# Designing a nanobody against HypA

The target was the hydrogenase maturation factor HypA from Synechococcus sp.

Target sequence: MHETDMTRALIQTLRDWWQSQPGQPQIARVHLVVGQFTCVEPASLTFAYAAQTQGTFLQGSQLVIRETPLIAYCHPCGQEYKPEIGRRYACPNCGSPMEEIRSGRELKIDYIEIDYIECSTNFTPPAQPEVA

Starting nanobody, numbered sequentially along the chain: QVQLQESGGGSVQPGGSLTLSCAASGYTDDIYRIGWFRQAPGKENEGVAAIRMSDDATTYADSVKGRFTISRDNAKDTVYLRMNSLKPEDTAIYYCASPNRFVSPNERAVYWGQGTQVTVSS

Computed backbone of the complex, before any changes:
């Protein structure tokens, strides 16, 4: 998956969420979890994000990436191991092929940091909370 | 999750005073700002006043400057709106609201209270 296309999808997800929020909050930072087995380069994502957010509701926001390691589980040995990405994926103890991945495939928004602007007379919150 | 409860509403004559309270409970460590909003019958909600919890910086709508004062109790998660020189046009349901600074994509960015009625009439 090309980092430019992934960034576009991320921004669309953020736009959908942002449009559903009362007051359409100002986003300061977007925290993303990216696994090593996704073949995604964090620096390329960050560059694409900065370029694609110019002039949008994400103007001035920062993409913050936490990487997760590739960790597999060997059922015959009953233990976790770290495959050598690009070289060897089988269990180093028994040679069983990699079948269960415990970490390293993540590509998700962890959380969003919001910075609220000062109160304005033009700020319109959502409808009153539902009364039971 | 944060819960907000307004109190202190009621009926007063023009020129009178009321103090509203907004008590926050639950997981309050992420409370960044608390703001007061009001909605009169047939009108849109408007922002009234807000206070930033880190430094007590305050903001007011032009329509209430000099008459309303927002403050908070440093020992409790309670914010006050002292309303002086009340006018009939201040009649509304008053809500407090708190933005959630750290939000999962499936969550609301703002917590709202239930509202408290303020009526200013002769």
């Amino acid at each position: 998956m090309h980092e430019t296309d992934m960034t576009r999808a991320l921004i669309q997800t953020l736009r959908d969420w942002w449009q559903s929020q009362p007051g359409q909050p100002q986003i300061a930072r977007v925290h993303l979890v990216v696994g090593q087995f996704t073949c995604v380069e964090p620096a390329s994502l960050t560059f694409a994000y900065a370029a694609q957010t110019q002039g949008t509701f994400l103007q001035g926001s920062q993409l913050v990436i936490r990487e997760t390691p590739l960790i597999a589980y060997c059922h015959p040995c009953g233990q976790e191991y770290k495959p050598e990405i690009g070289r060897r994926y089988a269990c180093p103890n028994c040679g069983s092929p990699m079948e269960e991945i415990r970490s390293g495939r993540e590509l998700k928004i962890d959380y969003i940091e919001i910075d609220y602007i000062e109160c304005s007379t033009n700020f319109t919150p959502p409808a009153q909370p539902e009364v039971a | 999750q944060v819960q907000l409860q307004e109190s202190g509403g009621g009926s007063v004559q023009p020129g009178g005073s009321l103090t509203l309270s907004c008590a926050a409970s639950g997981y309050t460590d992420d409370i960044y700002r608390i703001g007061w909003f009001r909605q009169a019958p047939g009108k849109e909600n408007e922002g009234v006043a807000a206070i930033r919890m880190s430094d007590d910086a305050t903001t007011y709508a032009d329509s209430v400057k000099g008459r309303f004062t927002i403050s908070r109790d440093n020992a409790k998660d309670t914010v006050y709106l002292r309303m002086n020189s009340l006018k009939p046009e201040d009649t509304a349901i008053y809500y407090c609201a708190s933005p959630n600074r750290f939000v999962s994509p499936n969550e609301r960015a703002v917590y709202w209270g239930q509202g408290t009625q303020v009526t200013v009439s002769s």

Every structure and binding outcome described here came from computational prediction, and none was measured.

## N to E at position 100 and F to E at position 102

The first variant changed N to E at position 100 and F to E at position 102, both in the binder's CDR3, and was predicted to bind worse than the starting design. Neither molecule had a reliable placement on HypA, so no contact could explain the effect of the added negative charge. The starting design remained the reference, the best design so far.

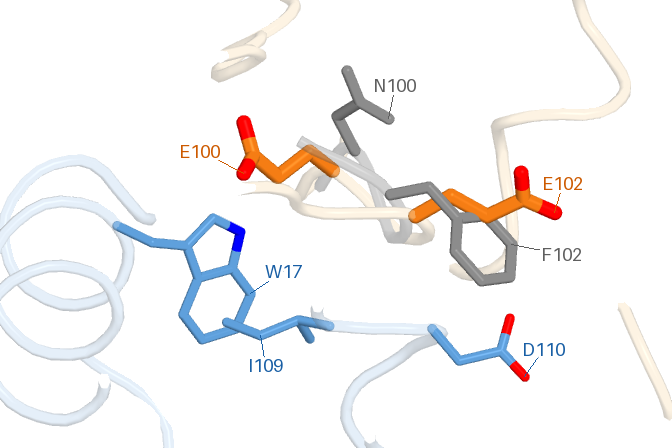
N to E at position 100 and F to E at position 102 (old side chains gray, new ones orange), with target W17, I109 and D110 in blue and the old binder overlaid on the new pose. Throughout, dashed lines are the polar contacts of just the one model drawn; the text counts only contacts that most of the models share.

## V to I at position 103

Changing V to I at position 103 in CDR3 was predicted to diminish binding. Isoleucine kept the branched, hydrophobic character and added one carbon. The binding mode was still uncertain, leaving the cause unknown, and V103 was kept.

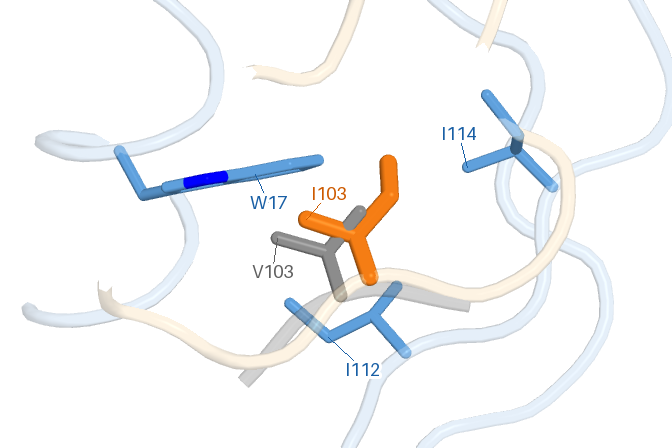
V to I at position 103, with target W17, I112 and I114.

## R to A at position 101 and V to E at position 103

With R to A at position 101 and V to E at position 103, the variant scored below the reference. CDR3 lost a positive charge and exchanged a hydrophobic side chain for an acid. No dependable complex emerged to show which mattered, and both changes were dropped.

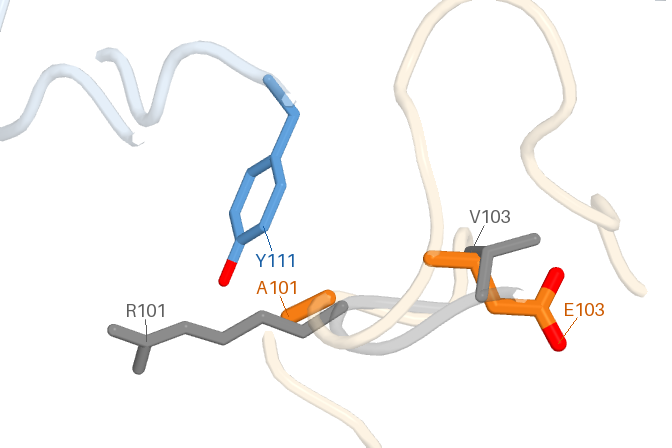
R to A at position 101 and V to E at position 103, with target Y111 and the old binder overlaid on the new pose.

## Y to R at position 32 and F to D at position 102

Combining Y to R at position 32, in CDR1, with F to D at position 102 gave a poorer predicted binder. Both replaced aromatic rings with charged groups, but the model again could not place the nanobody with confidence. The reference stood.

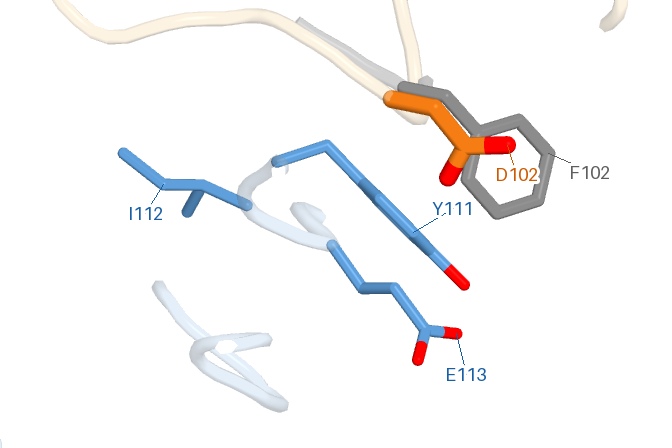
F to D at position 102, with target Y111, I112 and E113.

## T to Y at position 59 and R to N at position 101

The pairing of T to Y at position 59, in CDR2, and R to N at position 101 was predicted to bind worse. The pose stayed unresolved, so neither the added ring nor the lost charge could be tied to a contact. Neither change was retained.

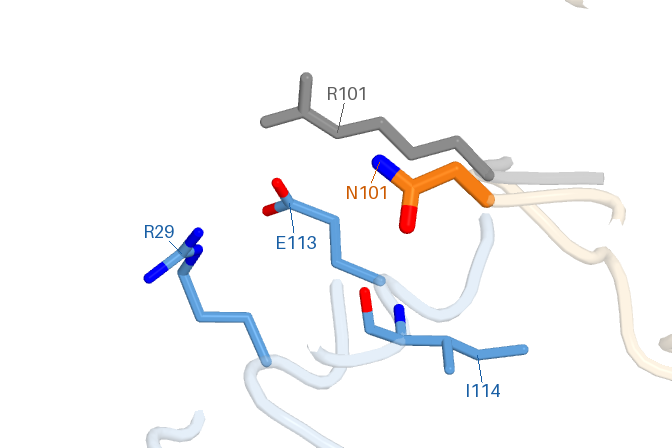
R to N at position 101, with target R29, E113 and I114.

## P to Y at position 99 and F to R at position 102

Changing P to Y at position 99 and F to R at position 102 was predicted to boost binding greatly. A defined interface appeared, with binder Y99 resting against target Y116 and binder R102 against target Y111. Nearby, binder R101 and V103 made main-chain hydrogen bonds with target I114 and I112, respectively, laying CDR3 along a HypA strand.

Proline restricts the backbone and has no amide hydrogen to donate, so its removal may have helped the loop adopt this shape. Arginine's long side chain can also lie across an aromatic ring. The separate contributions were unknown, and both changes entered the new reference.

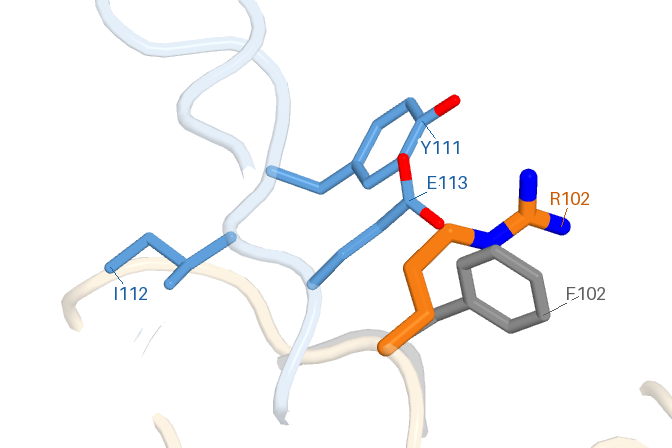
F to R at position 102, with target Y111, I112 and E113.

## Y to F at position 99 and R to F at position 101

A variant carrying Y to F at position 99 and R to F at position 101 scored below the reference. F99 still touched target Y116, and F101 preserved the main-chain pairing with target I114. Elsewhere, binder V110 gained contact with target P22, while the salt bridge from binder R33 to target E118 disappeared. Losing the tyrosine hydroxyl or the positive charge might have been costly, but the contacts did not settle this. The reference was unchanged.

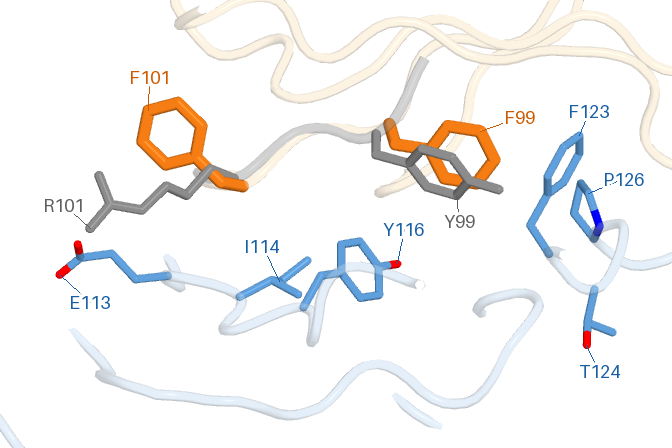
Y to F at position 99 and R to F at position 101, with target E113, I114, Y116, F123, T124 and P126.

## Y to L at position 99 and R to E at position 102

Together, Y to L at position 99 and R to E at position 102 left predicted binding about the same. L99 maintained the packing on target Y116, and E102 that on target Y111, despite lying near the like charge of target E113. Binder Q39 gained a hydrogen bond to target Q128.

This suggested that neither an aromatic ring at 99 nor a positive charge at 102 was essential. The R33 salt bridge was lost here too, so its loss alone was an unconvincing explanation for the previous result. Y99 and R102 stayed.

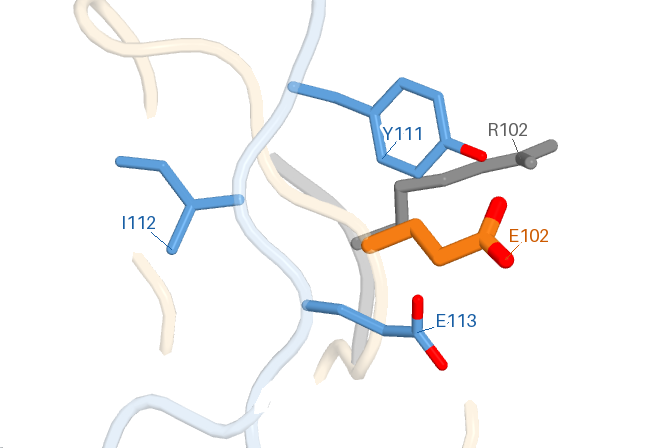
R to E at position 102, with target Y111, I112 and E113.

## V to W at position 103

On its own, V to W at position 103 was predicted to diminish binding. Valine had packed against target W17, in a helix, while its backbone paired with target I112. Tryptophan kept both interactions and also packed on I112, but the backbone hydrogen bonds from binder E107 to target W17 and from binder A109 to target Q21 were lost. The bulky ring probably displaced the later part of CDR3. V103 was retained.

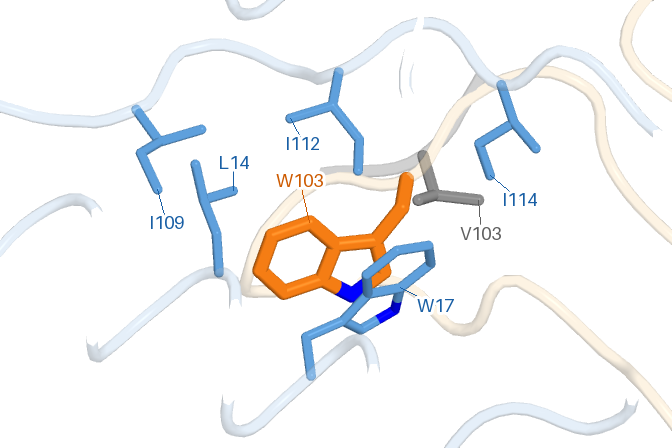
V to W at position 103, with target L14, W17, I109, I112 and I114.

## S to T at position 104

The single change S to T at position 104, in CDR3, produced a better predicted binder. Both side chains only grazed target W17, D110 and Y111, so the contacts did not explain the gain. Threonine's branching favors an extended backbone and may have steadied the loop beside the target strand. This variant became the reference.

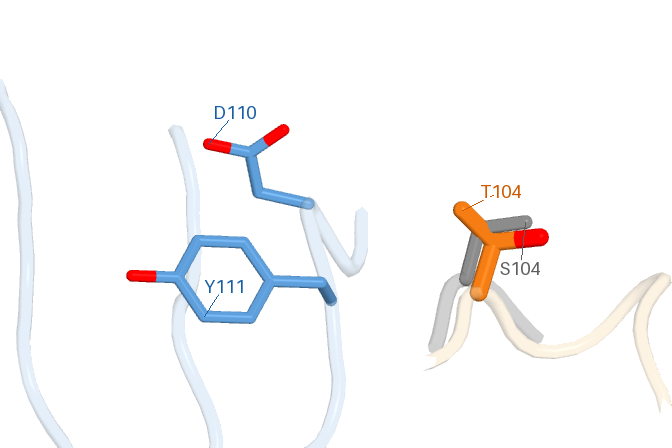
S to T at position 104, with target D110 and Y111.

## Y to L at position 32 and A to P at position 109

With Y to L at position 32 and A to P at position 109, in CDR3, the nanobody was predicted to bind far worse. L32 still packed on target Y116 but could not reproduce tyrosine's hydrogen bond to target E118. P109 touched target Q21 without the backbone hydrogen bond that alanine had made.

Binder V103 gained packing on target I114, but the backbone bonds from binder N100 to target Y116 and from binder E107 to target W17 vanished. Proline may have distorted the loop, although its effect was not isolated. Both changes were discarded.

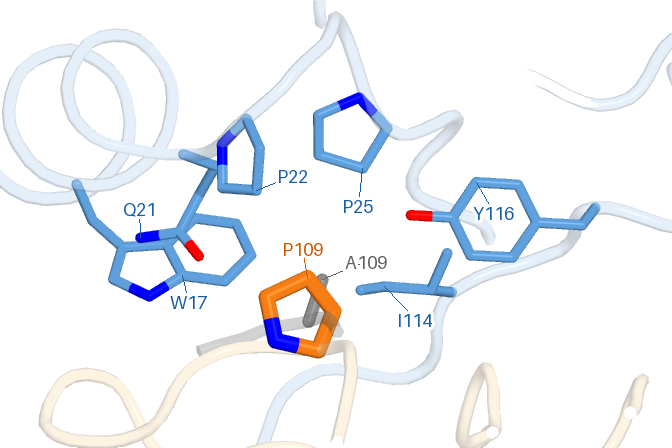
A to P at position 109, with target W17, Q21, P22, P25, I114 and Y116.

## R to T at position 102 and P to R at position 105

The variant with R to T at position 102 and P to R at position 105, both in CDR3, scored far below the reference. Binder R102 had packed on target Y111, and binder P105 on target I109. The pose now shifted, leaving T102 only brushing target W17 and I112, and R105 only brushing target D16, W17 and S20. Binder E107 also lost its backbone bond to W17. Threonine may have been too short to cover Y111, or arginine too polar for the surface around I109. The reference stood.

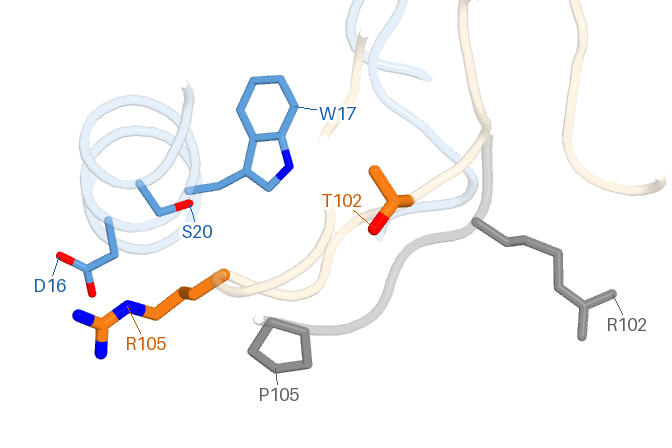
R to T at position 102 and P to R at position 105, with target D16, W17 and S20 and the old binder overlaid on the new pose.

## Y to P at position 32 and V to D at position 103

Introducing Y to P at position 32 and V to D at position 103 was predicted to diminish binding sharply. Binder Y32 had engaged target Y116 and E118, and binder V103 had engaged target W17 and I112. Afterward, no reliable binding mode remained. Burying aspartate in a hydrophobic site would be costly, and proline could have disturbed CDR1, so either might have been responsible. Neither was kept.

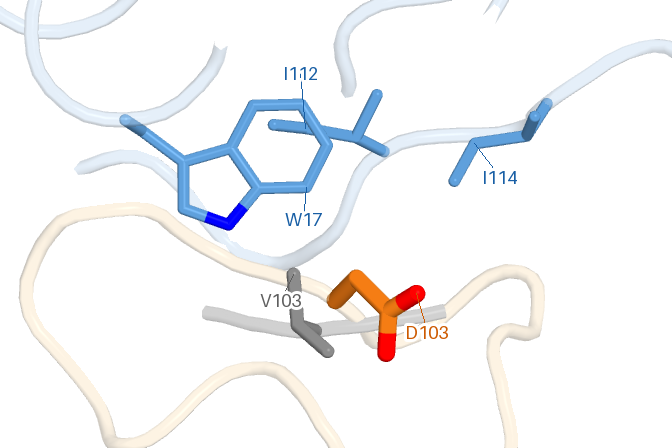
V to D at position 103, with target W17, I112 and I114.

## Y to W at position 99 and E to I at position 107

Changing Y to W at position 99 and E to I at position 107 yielded a much poorer predicted binder. Y99 had contacted both Y116 and P126 of the target, whereas W99 contacted only Y116. Binder framework residue W112 also lost its packing on target Q128. I107 preserved the backbone bond to target W17. The larger ring may have pushed away the target's C-terminal loop, though a cost from isoleucine could not be excluded. The variant was set aside.

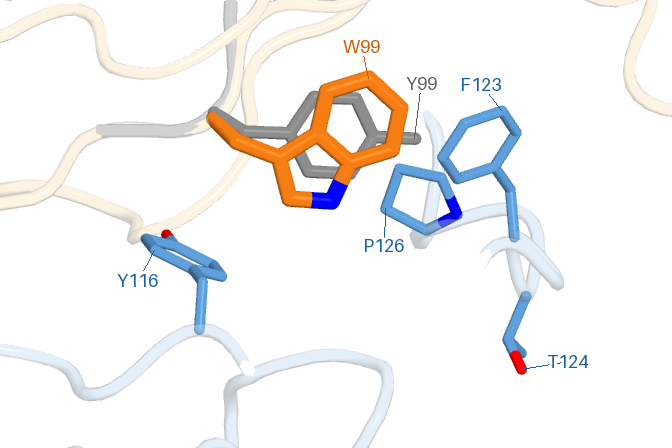
Y to W at position 99, with target Y116, F123, T124 and P126.

## E to W at position 107 and A to V at position 109

With E to W at position 107 and A to V at position 109, the variant was predicted to bind worse. The two positions kept their backbone bonds to target W17 and Q21, respectively. V109 added packing on target W17, Q21, P25 and I114, and binder P105 gained a backbone bond to W17. These richer contacts did not account for the decline, and E107 and A109 remained.

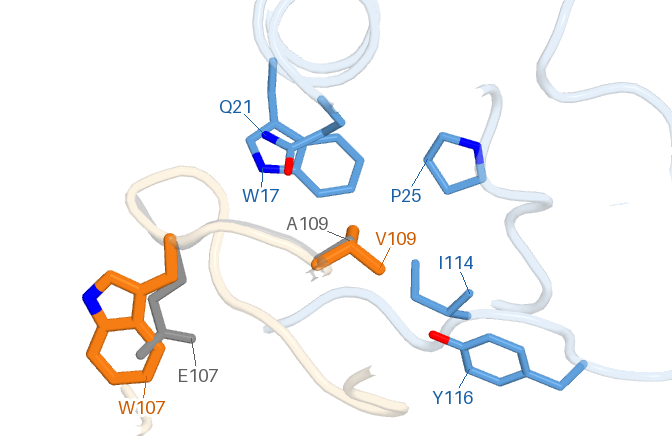
E to W at position 107 and A to V at position 109, with target W17, Q21, P25, I114 and Y116.

## R to K at position 101 and P to L at position 105

Making R to K at position 101 and P to L at position 105 was predicted to boost binding. K101 conserved the positive charge and the main-chain pairing with target I114. Where proline had packed on target I109, leucine reached both I109 and W17. Binder V103 also gained packing on target I112, and binder A109 a backbone bond to target Y116. Fuller coverage of the hydrophobic surface between helix and strand was a plausible cause, although lysine's contribution was not separated. Both changes were carried forward.

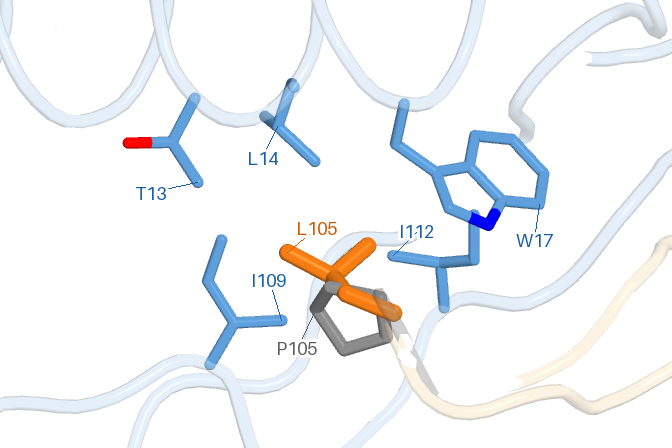
P to L at position 105, with target T13, L14, W17, I109 and I112.

## The final design and what HypA favored

That variant was the best overall and was predicted to bind far better than the start, with a confidently modelled interface. It carried P to Y at position 99, R to K at position 101, F to R at position 102, S to T at position 104 and P to L at position 105.

Final sequence: QVQLQESGGGSVQPGGSLTLSCAASGYTDDIYRIGWFRQAPGKENEGVAAIRMSDDATTYADSVKGRFTISRDNAKDTVYLRMNSLKPEDTAIYYCASYNKRVTLNERAVYWGQGTQVTVSS

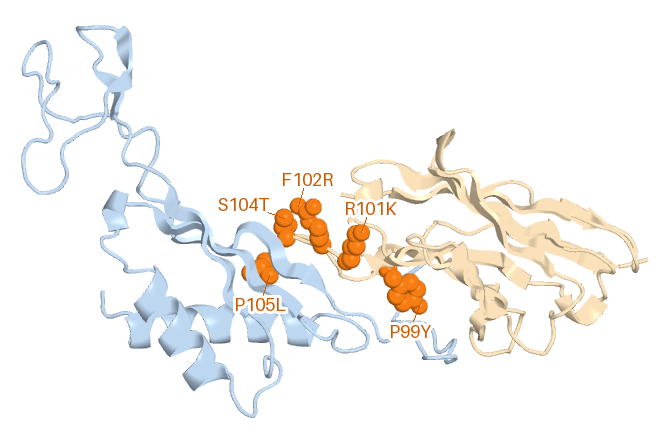
The final complex, with HypA in pale blue, the nanobody in pale orange and the side chains that differ from the start as orange spheres.

The predictions favored a CDR3 that paired with the target strand, through the backbones of binder K101 and V103 against target I114 and I112. Further backbone bonds ran from binder N100 and A109 to target Y116, from A109 to target Q21, and from binder E107 to target W17.

Around target W17, I109 and I112, the preferred binder side chains were compact valine at 103 and hydrophobic leucine at 105, with threonine between them. Tyrosines at binder positions 32 and 99 covered target Y116, although leucine at 99 was tolerated alongside E102. Position 102 appeared to need enough length to lie on target Y111 more than a particular charge, and the best designs kept a positive residue at 101.

The target's C-terminal loop supplied another surface. Binder T59 and A61 packed on its F123, binder F37 and N45 on P125, and binder Y99, V110 and W112 on P126, while binder N45, Y95 and W112 engaged Q128.

The predictions disfavored larger side chains at binder position 103. With less certainty, because the changes came in pairs, they also disfavored acids at 103, tryptophan at 99, threonine at 102, arginine at 105, hydrophobic replacements at 107, proline or valine at 109, and replacement of Y32.